# Side-chain swaps in a nanobody against a macrophage migration inhibitory factor homolog

The target is a macrophage migration inhibitory factor homolog from Pentapetalae, a group of flowering plants. Its site is largely helical, with alanine-rich patches among charged residues.

Target sequence: MPCLNISTNVNLDAVDISSLHSDATAAVAALLRRPEAHVMVVLKGSVSITFGGSADPAAHAELMSVGGFSPDVNQRLSAAIAAILEAKLSVPKHRFILKFYDVKGSDCGWNGSTC

Starting nanobody: QVQLVETGGGLVQAGGSLRLSCAASGRSISEYNIAWFRQAPGTEREFVALIDRDGDTDYADSVKGRFVISRDNDKNMAYLQMNSLKSEDTAIYYCGAFIAYFDPDELRDPDVLYWGQGTQVTVSS

The predicted pose of the binder on its target:
């Protein structure tokens, strides 16, 4: 059950939220080899962020998954998600930070149980 | 939400030509880079050609000089012109939409966000 949690200082009122959710879901599902129906994407806009002392467009994300991570997969996930945020939010790739959380199934709750 | 449909496959004699089309719906193809992959029976899907959002192209060594990828954003279409076809070009051809880019030899199946259903190309001798 992958979960991608994105926070950005970009205001989302004029953004095509649906296409961002769709592209991010597709990227996570493909690279982690999971059904799209099992991918969650959380998007928070207008969050206060500075990076290098600047309030220019930036984003921070956390991707949690029960397995599926490797150096190669993580590099591809980082590239895919950065490209989506650049295309949809105009966040430059160098102002985006992504953290990976590899969790045990027993540490992931879903459907009233654990994964 | 992006649906891709390939057409133009069929049976052709070696040395012949075919033009594959990839029709997109649901969103504008201009949002994506487009690639063609192919898969012969008993093999992994392999990269054939790509065209990025800016129109820059790249090709697998096995098809350079014979295949030409193009896109028409106004018609929401991408194309693969295949010339000088060989029996080893026999495969199911898939178009895919992707957004991130690595070096040309690094593009792999999981980098593709949306796939078409495929179209069969058979090259007879």

Numbering runs sequentially along each chain, without an antibody scheme; CDR1, CDR2 and CDR3 are the binder's variable loops. Every structure here is computed, and every outcome is inferred from those structures rather than measured. Each mutant makes swaps in the incumbent, the best binder design so far.

## Arg27Asn/Asp111Leu/Val112Arg/Leu113Phe

Problem: How do one CDR1 swap and three consecutive CDR3 swaps fare?

Solution: Predicted affinity falls sharply. Binder Arg27 and Asp111 originally form salt bridges with target Asp23 and Arg76, respectively, which neutral replacements cannot do. The mutant has no reliable pose, so that explanation is an inference.

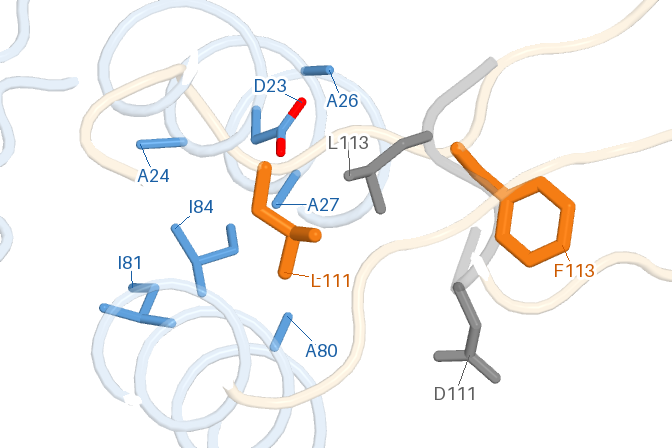
Leu113Phe and Asp111Leu overlaid on the earlier pose, with old side chains gray, new ones orange and target residues, including Asp23, Ala26 and Ala27, blue. Dashes in these pictures mark polar contacts in a single prediction; the text follows the consensus of the predictions, so the two can differ.

## Arg53Thr/Ala100Ser/Phe102Leu/Tyr114Val

Problem: What follows when a CDR2 arginine and three CDR3 residues change?

Solution: The mutant is far inferior by the score and cannot be placed confidently. In the incumbent, Ala100 rests on target Ala79 and Ala80, while binder Tyr114 hydrogen-bonds to target Ser22 and Asp23. Valine lacks tyrosine's hydroxyl and reach, one plausible cost.

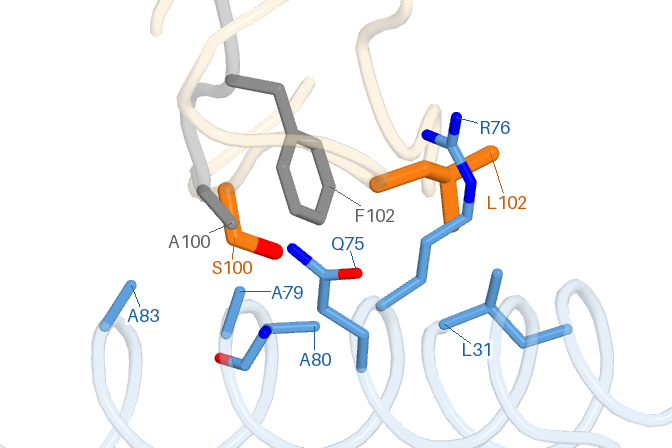
Ala100Ser and Phe102Leu overlaid on the earlier pose, near target Arg76, Ala79 and Ala80.

## Ile99Tyr/Arg108Phe

Problem: What do two more aromatic rings in CDR3 do?

Solution: They are predicted to diminish binding greatly, leaving the pose uncertain. Binder Ile99 sits against target Ala83 and Ile84, where tyrosine may be too bulky. Phenylalanine also cannot reproduce binder Arg108's salt bridge to target Asp72.

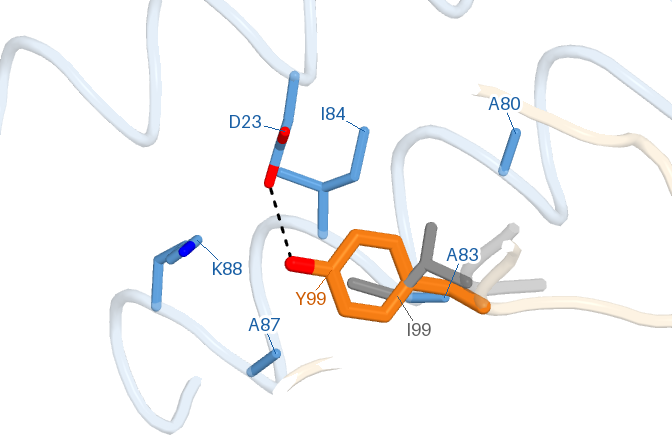
Ile99Tyr with target Ala80, Ala83 and Ile84.

## Ile99Met/Val112Phe

Problem: How does CDR3 respond to two swaps that stay hydrophobic?

Solution: This is expected to be a much weaker binder, with no dependable pose. Flexible methionine may fit target Ala83 and Ile84 less well than branched isoleucine. Binder Val112 only grazes target Ala30, and phenylalanine could crowd that spot.

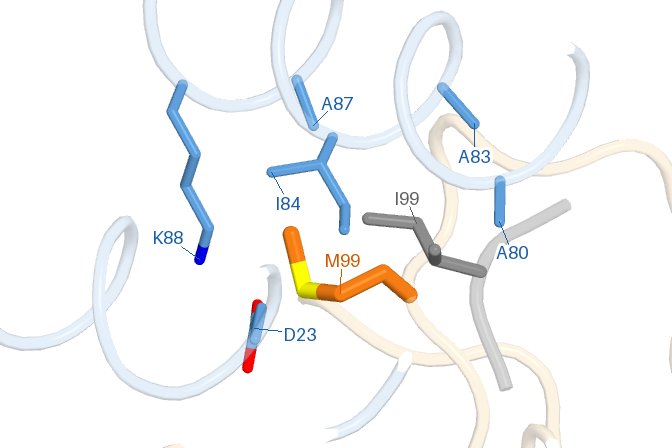
Ile99Met overlaid on the earlier pose, near target Ala83 and Ile84.

## Glu31Gly/Ile99Pro/Asp111Tyr/Leu113Phe

Problem: What comes of replacing two acids and two aliphatic residues across CDR1 and CDR3?

Solution: Predicted affinity falls steeply. The binder gives up the charges pairing Glu31 with target Lys88 and Asp111 with target Arg76, and proline may distort CDR3. No trustworthy pose is available to check these ideas.

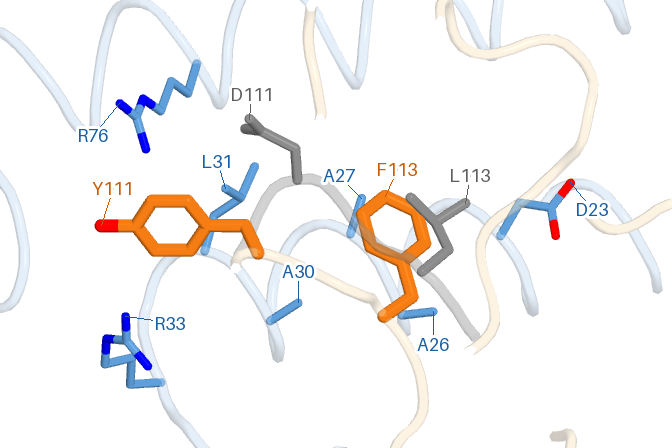
Leu113Phe and Asp111Tyr with target Ala26, Ala27 and Arg76.

## Arg108Lys/Tyr114Trp

Problem: What if CDR3 trades base for base and aromatic for aromatic?

Solution: The mutant is predicted to bind far worse. Binder Lys108 still leans on target Arg76 but lacks arginine's bridge to target Asp72. Binder Trp114 lies against target Ser22 and Ala26 and hydrogen-bonds to target Asp23, yet loses tyrosine's bonds to that serine and the target backbone. Either loss could matter.

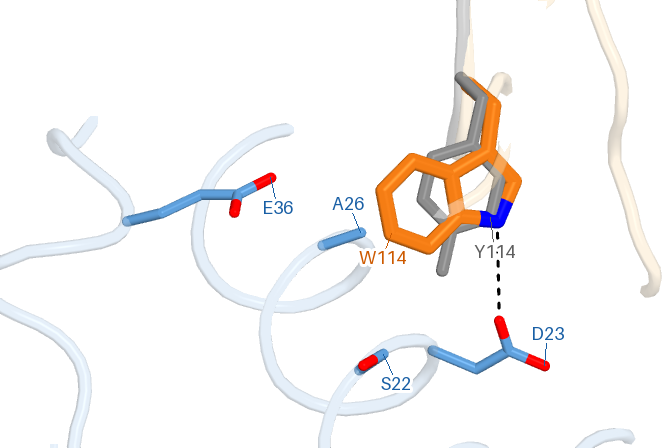
Tyr114Trp with target Ser22, Asp23 and Ala26.

## Arg27His/Ile99Asp/Pro110Leu/Leu113Pro

Problem: How does a CDR1 histidine fare with an added acid and a relocated proline in CDR3?

Solution: By the score it is far inferior, and its placement is unresolved. Aspartate at binder position 99 probably suits nonpolar target Ala83 and Ile84 poorly, since burying a charge costs it its surrounding water.

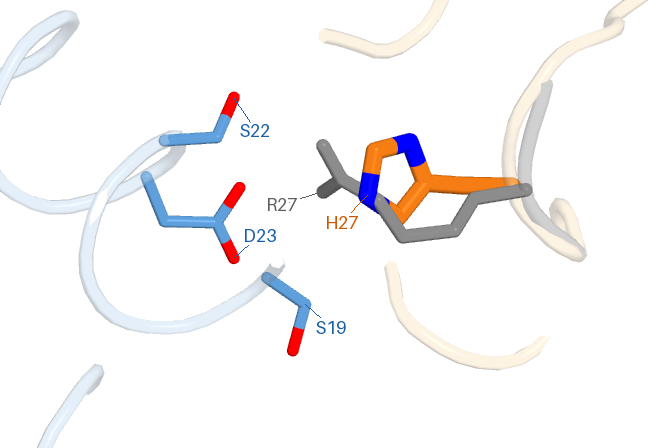
Arg27His overlaid on the earlier pose, near target Ser19, Ser22 and Asp23.

## Ile99Val/Phe102Tyr/Asp103Thr/Leu113Ile

Problem: What results from four CDR3 swaps that change size only modestly?

Solution: Predicted affinity rises, and this mutant becomes the incumbent. Binder Val99 keeps isoleucine's contacts with target Ala83 and Ile84 and adds target Ala80. Binder Ile113, like leucine, covers target Asp23, Ala26 and Ala27. Compact branched side chains may suit these alanine-rich surfaces, though no swap is isolated. Elsewhere in the binder, Tyr102 only brushes target Arg76 and Ala79, where phenylalanine packs; position 103 stays out of steady contact; and Tyr114 loses a hydrogen bond to target Ser22.

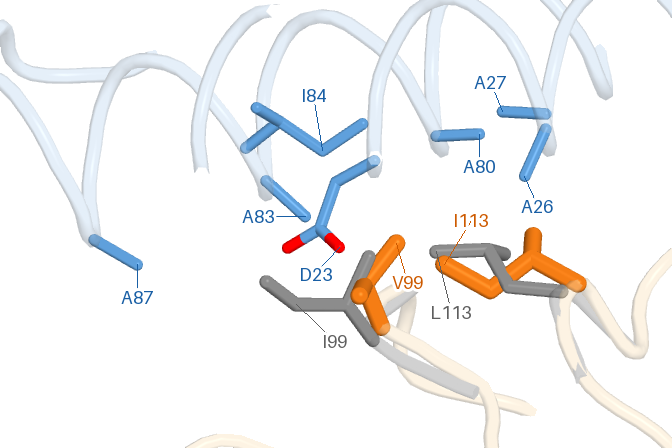
Ile99Val and Leu113Ile with target Ala26, Ala27, Ala80, Ala83 and Ile84.

## Tyr101Lys/Pro110Ser

Problem: What happens when CDR3 takes on lysine and serine?

Solution: The pair is predicted to boost binding and is carried forward. Binder position 101 has no lasting target contact before or after, and Ser110 merely skims target Ala30 and Leu31, whereas proline presses on that leucine. The contacts do not explain the gain.

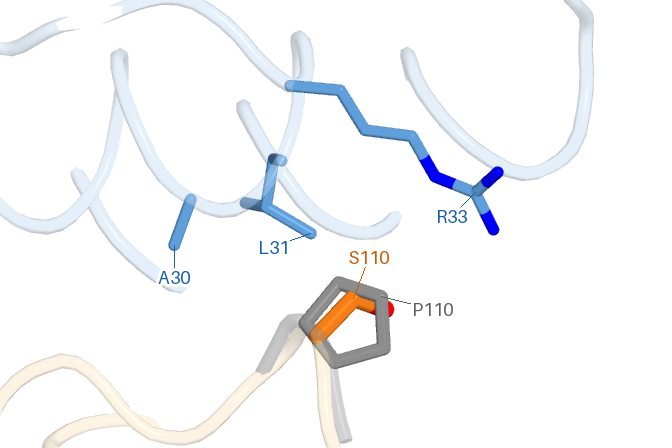
Pro110Ser with target Ala30, Leu31 and Arg33.

## Arg27Glu/Arg108Leu

Problem: What is the effect of replacing an arginine in both CDR1 and CDR3?

Solution: A much weaker binder is expected, and no credible pose emerges. Binder Arg27 lies against target Ser19 and pairs with target Asp23, which glutamate would probably repel. Leucine removes binder Arg108's like charge beside target Arg76 but may disturb their packing.

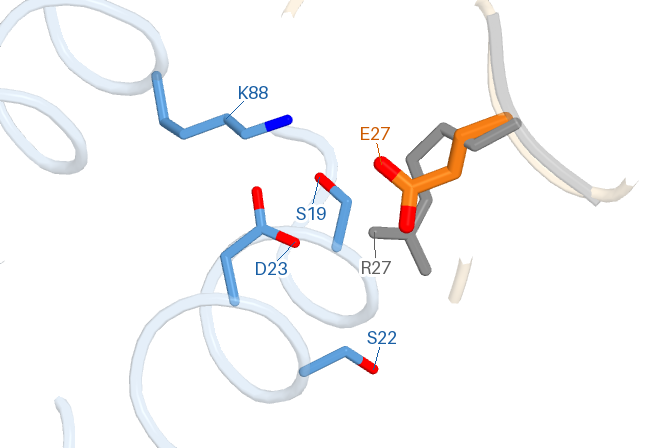
Arg27Glu overlaid on the earlier pose, near target Ser19, Asp23 and Lys88.

## Tyr32Trp/Arg53Asp/Asp111Glu/Ile113Leu

Problem: How do swaps spread over all three loops compare with the incumbent?

Solution: The mutant is predicted to bind worse. Binder Trp32 hardly reaches target Asp23, losing tyrosine's hydrogen bond and packing, and binder Asp53 loses arginine's faint touch on target Ala87. The binder's Glu111 and Leu113 preserve their predecessors' contacts. Position 32 is thus a plausible cause, apparently outweighing contacts gained by binder Ser110 and Tyr114.

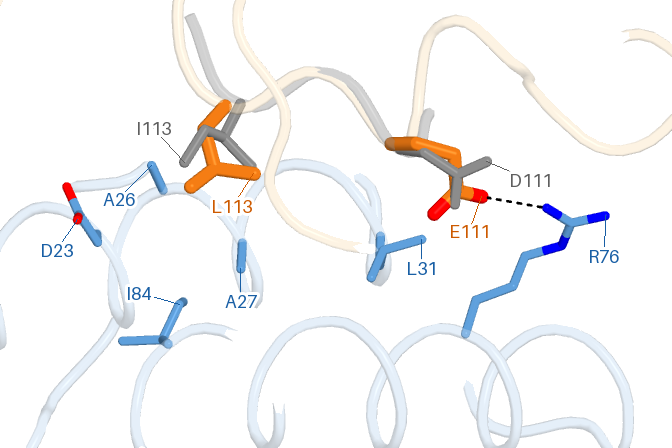
Ile113Leu and Asp111Glu with target Asp23, Ala26, Ala27 and Arg76.

## Arg53Lys/Ile113Pro

Problem: What do lysine in CDR2 and proline in CDR3 bring?

Solution: Predicted affinity falls. Binder Lys53 grazes target Ala87 just as arginine does, but binder Pro113 retains only target Ala26, giving up target Asp23 and Ala27. Binder Val99 and Ala100 also lose some packing, suggesting a less snug CDR3, while binder Arg27 moves its salt bridge from target Asp23 to Asp16.

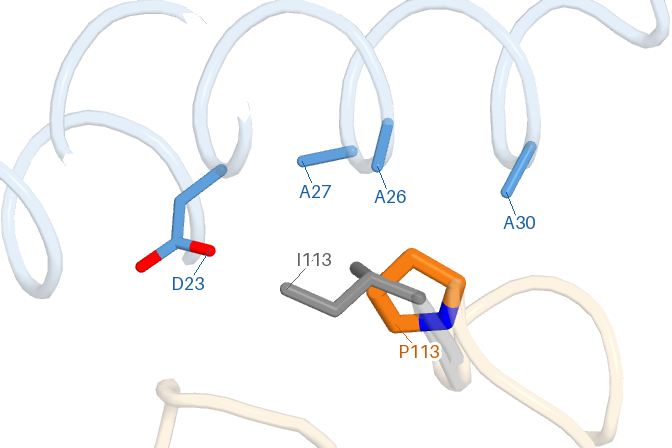
Ile113Pro with target Asp23, Ala26 and Ala27.

## Val99Ile/Tyr114Glu

Problem: What if CDR3 regains an isoleucine and exchanges a tyrosine for an acid?

Solution: The result is far inferior by the score. Binder Glu114 loses tyrosine's hydrogen bonds and packing and sits near the like charge of target Glu36, probably the larger cost. Binder Ile99 touches target Asp23 instead of Ala80, while binder Ile113 loses its contact with that aspartate.

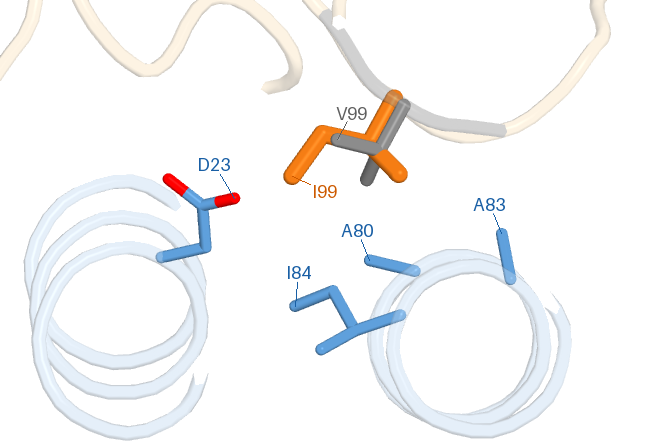
Val99Ile with target Asp23, Ala80, Ala83 and Ile84.

## Arg27Lys/Tyr114Asp

Problem: How does lysine in CDR1 combine with aspartate in CDR3?

Solution: Together they are predicted to diminish binding severely, with no convincing pose. Lysine keeps the charge that binder Arg27 offers target Asp23. Aspartate, however, replaces a ring lying on target Ala26 with a short acid that target Asp23 may repel.

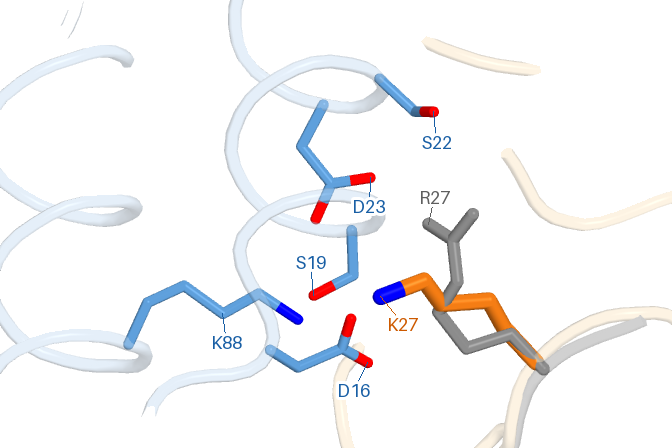
Arg27Lys overlaid on the earlier pose, near target Asp16, Ser19 and Asp23.

## Tyr32Asp/Tyr102Trp

Problem: What follows when a CDR1 tyrosine becomes acidic and a CDR3 tyrosine grows?

Solution: The mutant is predicted to bind much worse. Its pose shifts, and neither new residue holds a steady contact. Losing binder Tyr32's hydrogen bond and packing with target Asp23 probably matters more than losing binder Tyr102's slight contacts.

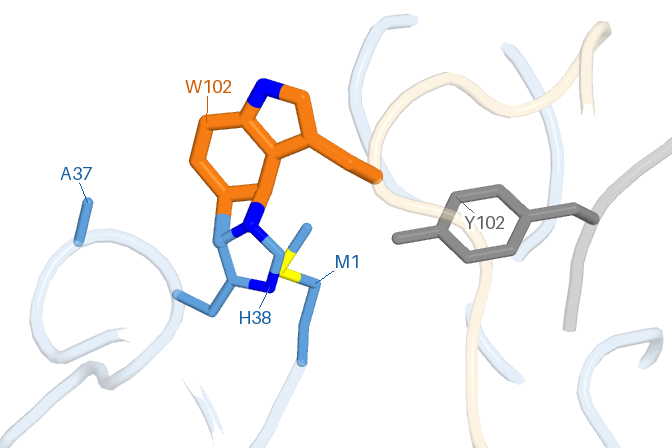
Tyr102Trp with the old binder overlaid on the new pose, near target Met1, Ala37 and His38.

## Arg108Lys/Tyr114Trp on the current incumbent

Problem: How does this CDR3 pair fare in a different background?

Solution: Predicted affinity is essentially unchanged, and the incumbent stays. Binder Trp114 again lacks tyrosine's bonds to the target backbone but holds target Ser22, Asp23 and Ala26. This time binder Lys108 gains a bridge to target Asp72 that the incumbent's arginine lacks. That reversal may explain why identical swaps give different outcomes.

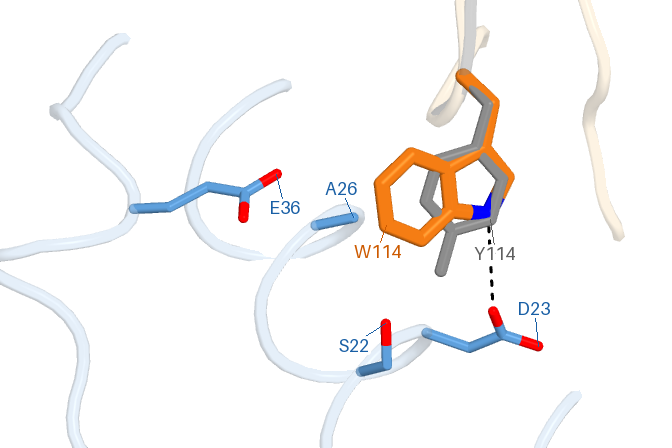
Tyr114Trp with target Ser22, Asp23, Ala26 and Glu36.

## Val99Trp/Ile113Glu

Problem: What do a large ring and an acid do in place of two branched CDR3 residues?

Solution: This is expected to be a far weaker binder, and its pose is undetermined. Tryptophan may overfill binder Val99's space against target Ala80, Ala83 and Ile84. Glutamate would put negative charge where binder Ile113 meets target Asp23.

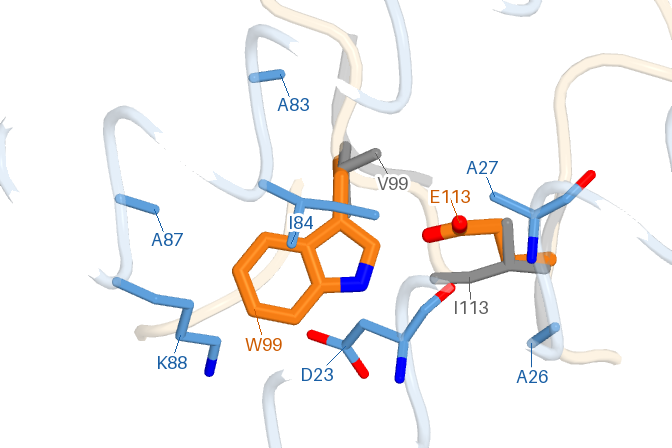
Val99Trp and Ile113Glu overlaid on the earlier pose, near target Asp23, Ala27, Ala83 and Ile84.

## Ser28Ala/Phe98Tyr

Problem: What if CDR1 loses a hydroxyl and CDR3 gains one?

Solution: The mutant is superior by the score and becomes the incumbent. Neither binder position contacts the target steadily before or after, so any effect is presumably indirect, perhaps through loop shape.

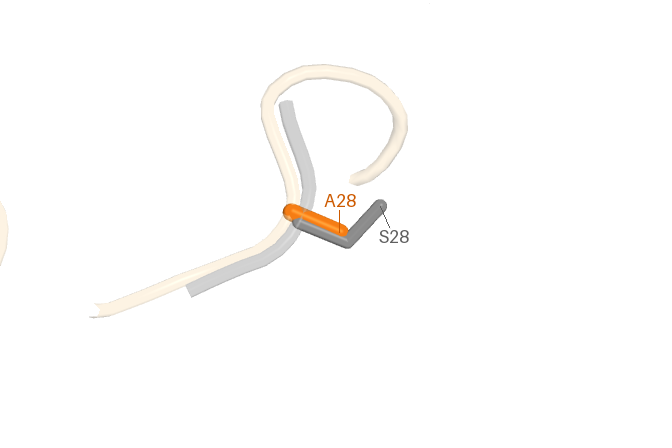
Ser28Ala, with no target residue close enough to draw.

## The final design and the target's preferences

The best design overall carries Ser28Ala/Phe98Tyr/Ile99Val/Tyr101Lys/Phe102Tyr/Asp103Thr/Pro110Ser/Leu113Ile. It is far superior to the start by the score, and its interface is predicted with confidence.

Final sequence: QVQLVETGGGLVQAGGSLRLSCAASGRAISEYNIAWFRQAPGTEREFVALIDRDGDTDYADSVKGRFVISRDNDKNMAYLQMNSLKSEDTAIYYCGAYVAKYTPDELRDSDVIYWGQGTQVTVSS

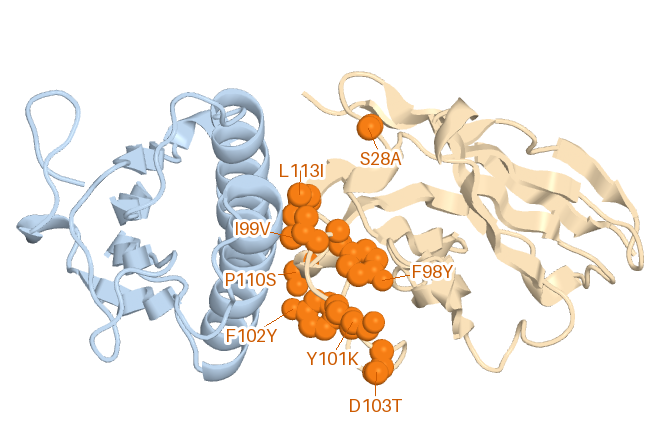
The whole final complex, with the target pale blue, the binder pale orange and side chains that differ from the start as orange spheres.

Because swaps always come in groups, preferences at single positions are inferences. The predictions favor compact, branched hydrophobic residues on the alanine-rich helices: binder Val99 against target Ala80, Ala83 and Ile84, and binder Ile113 against target Asp23, Ala26 and Ala27. Small binder Ala100 adds contact with target Ala79.

Around target Asp23, they favor aromatic hydrogen-bond donors, namely binder Tyr32 and Tyr114, with tryptophan tolerated at 114 in one background. They also favor keeping binder Arg27 against target Ser19, and preserving the charge pairs of binder Glu31, Arg108 and Asp111 with target Lys88, Asp72 and Arg76, respectively.

In the binder, the predictions disfavor large rings at 99 or 113, proline at either, and acids at 27, 32, 99, 113 or 114, where they would face nonpolar surface or the target's own negative charge.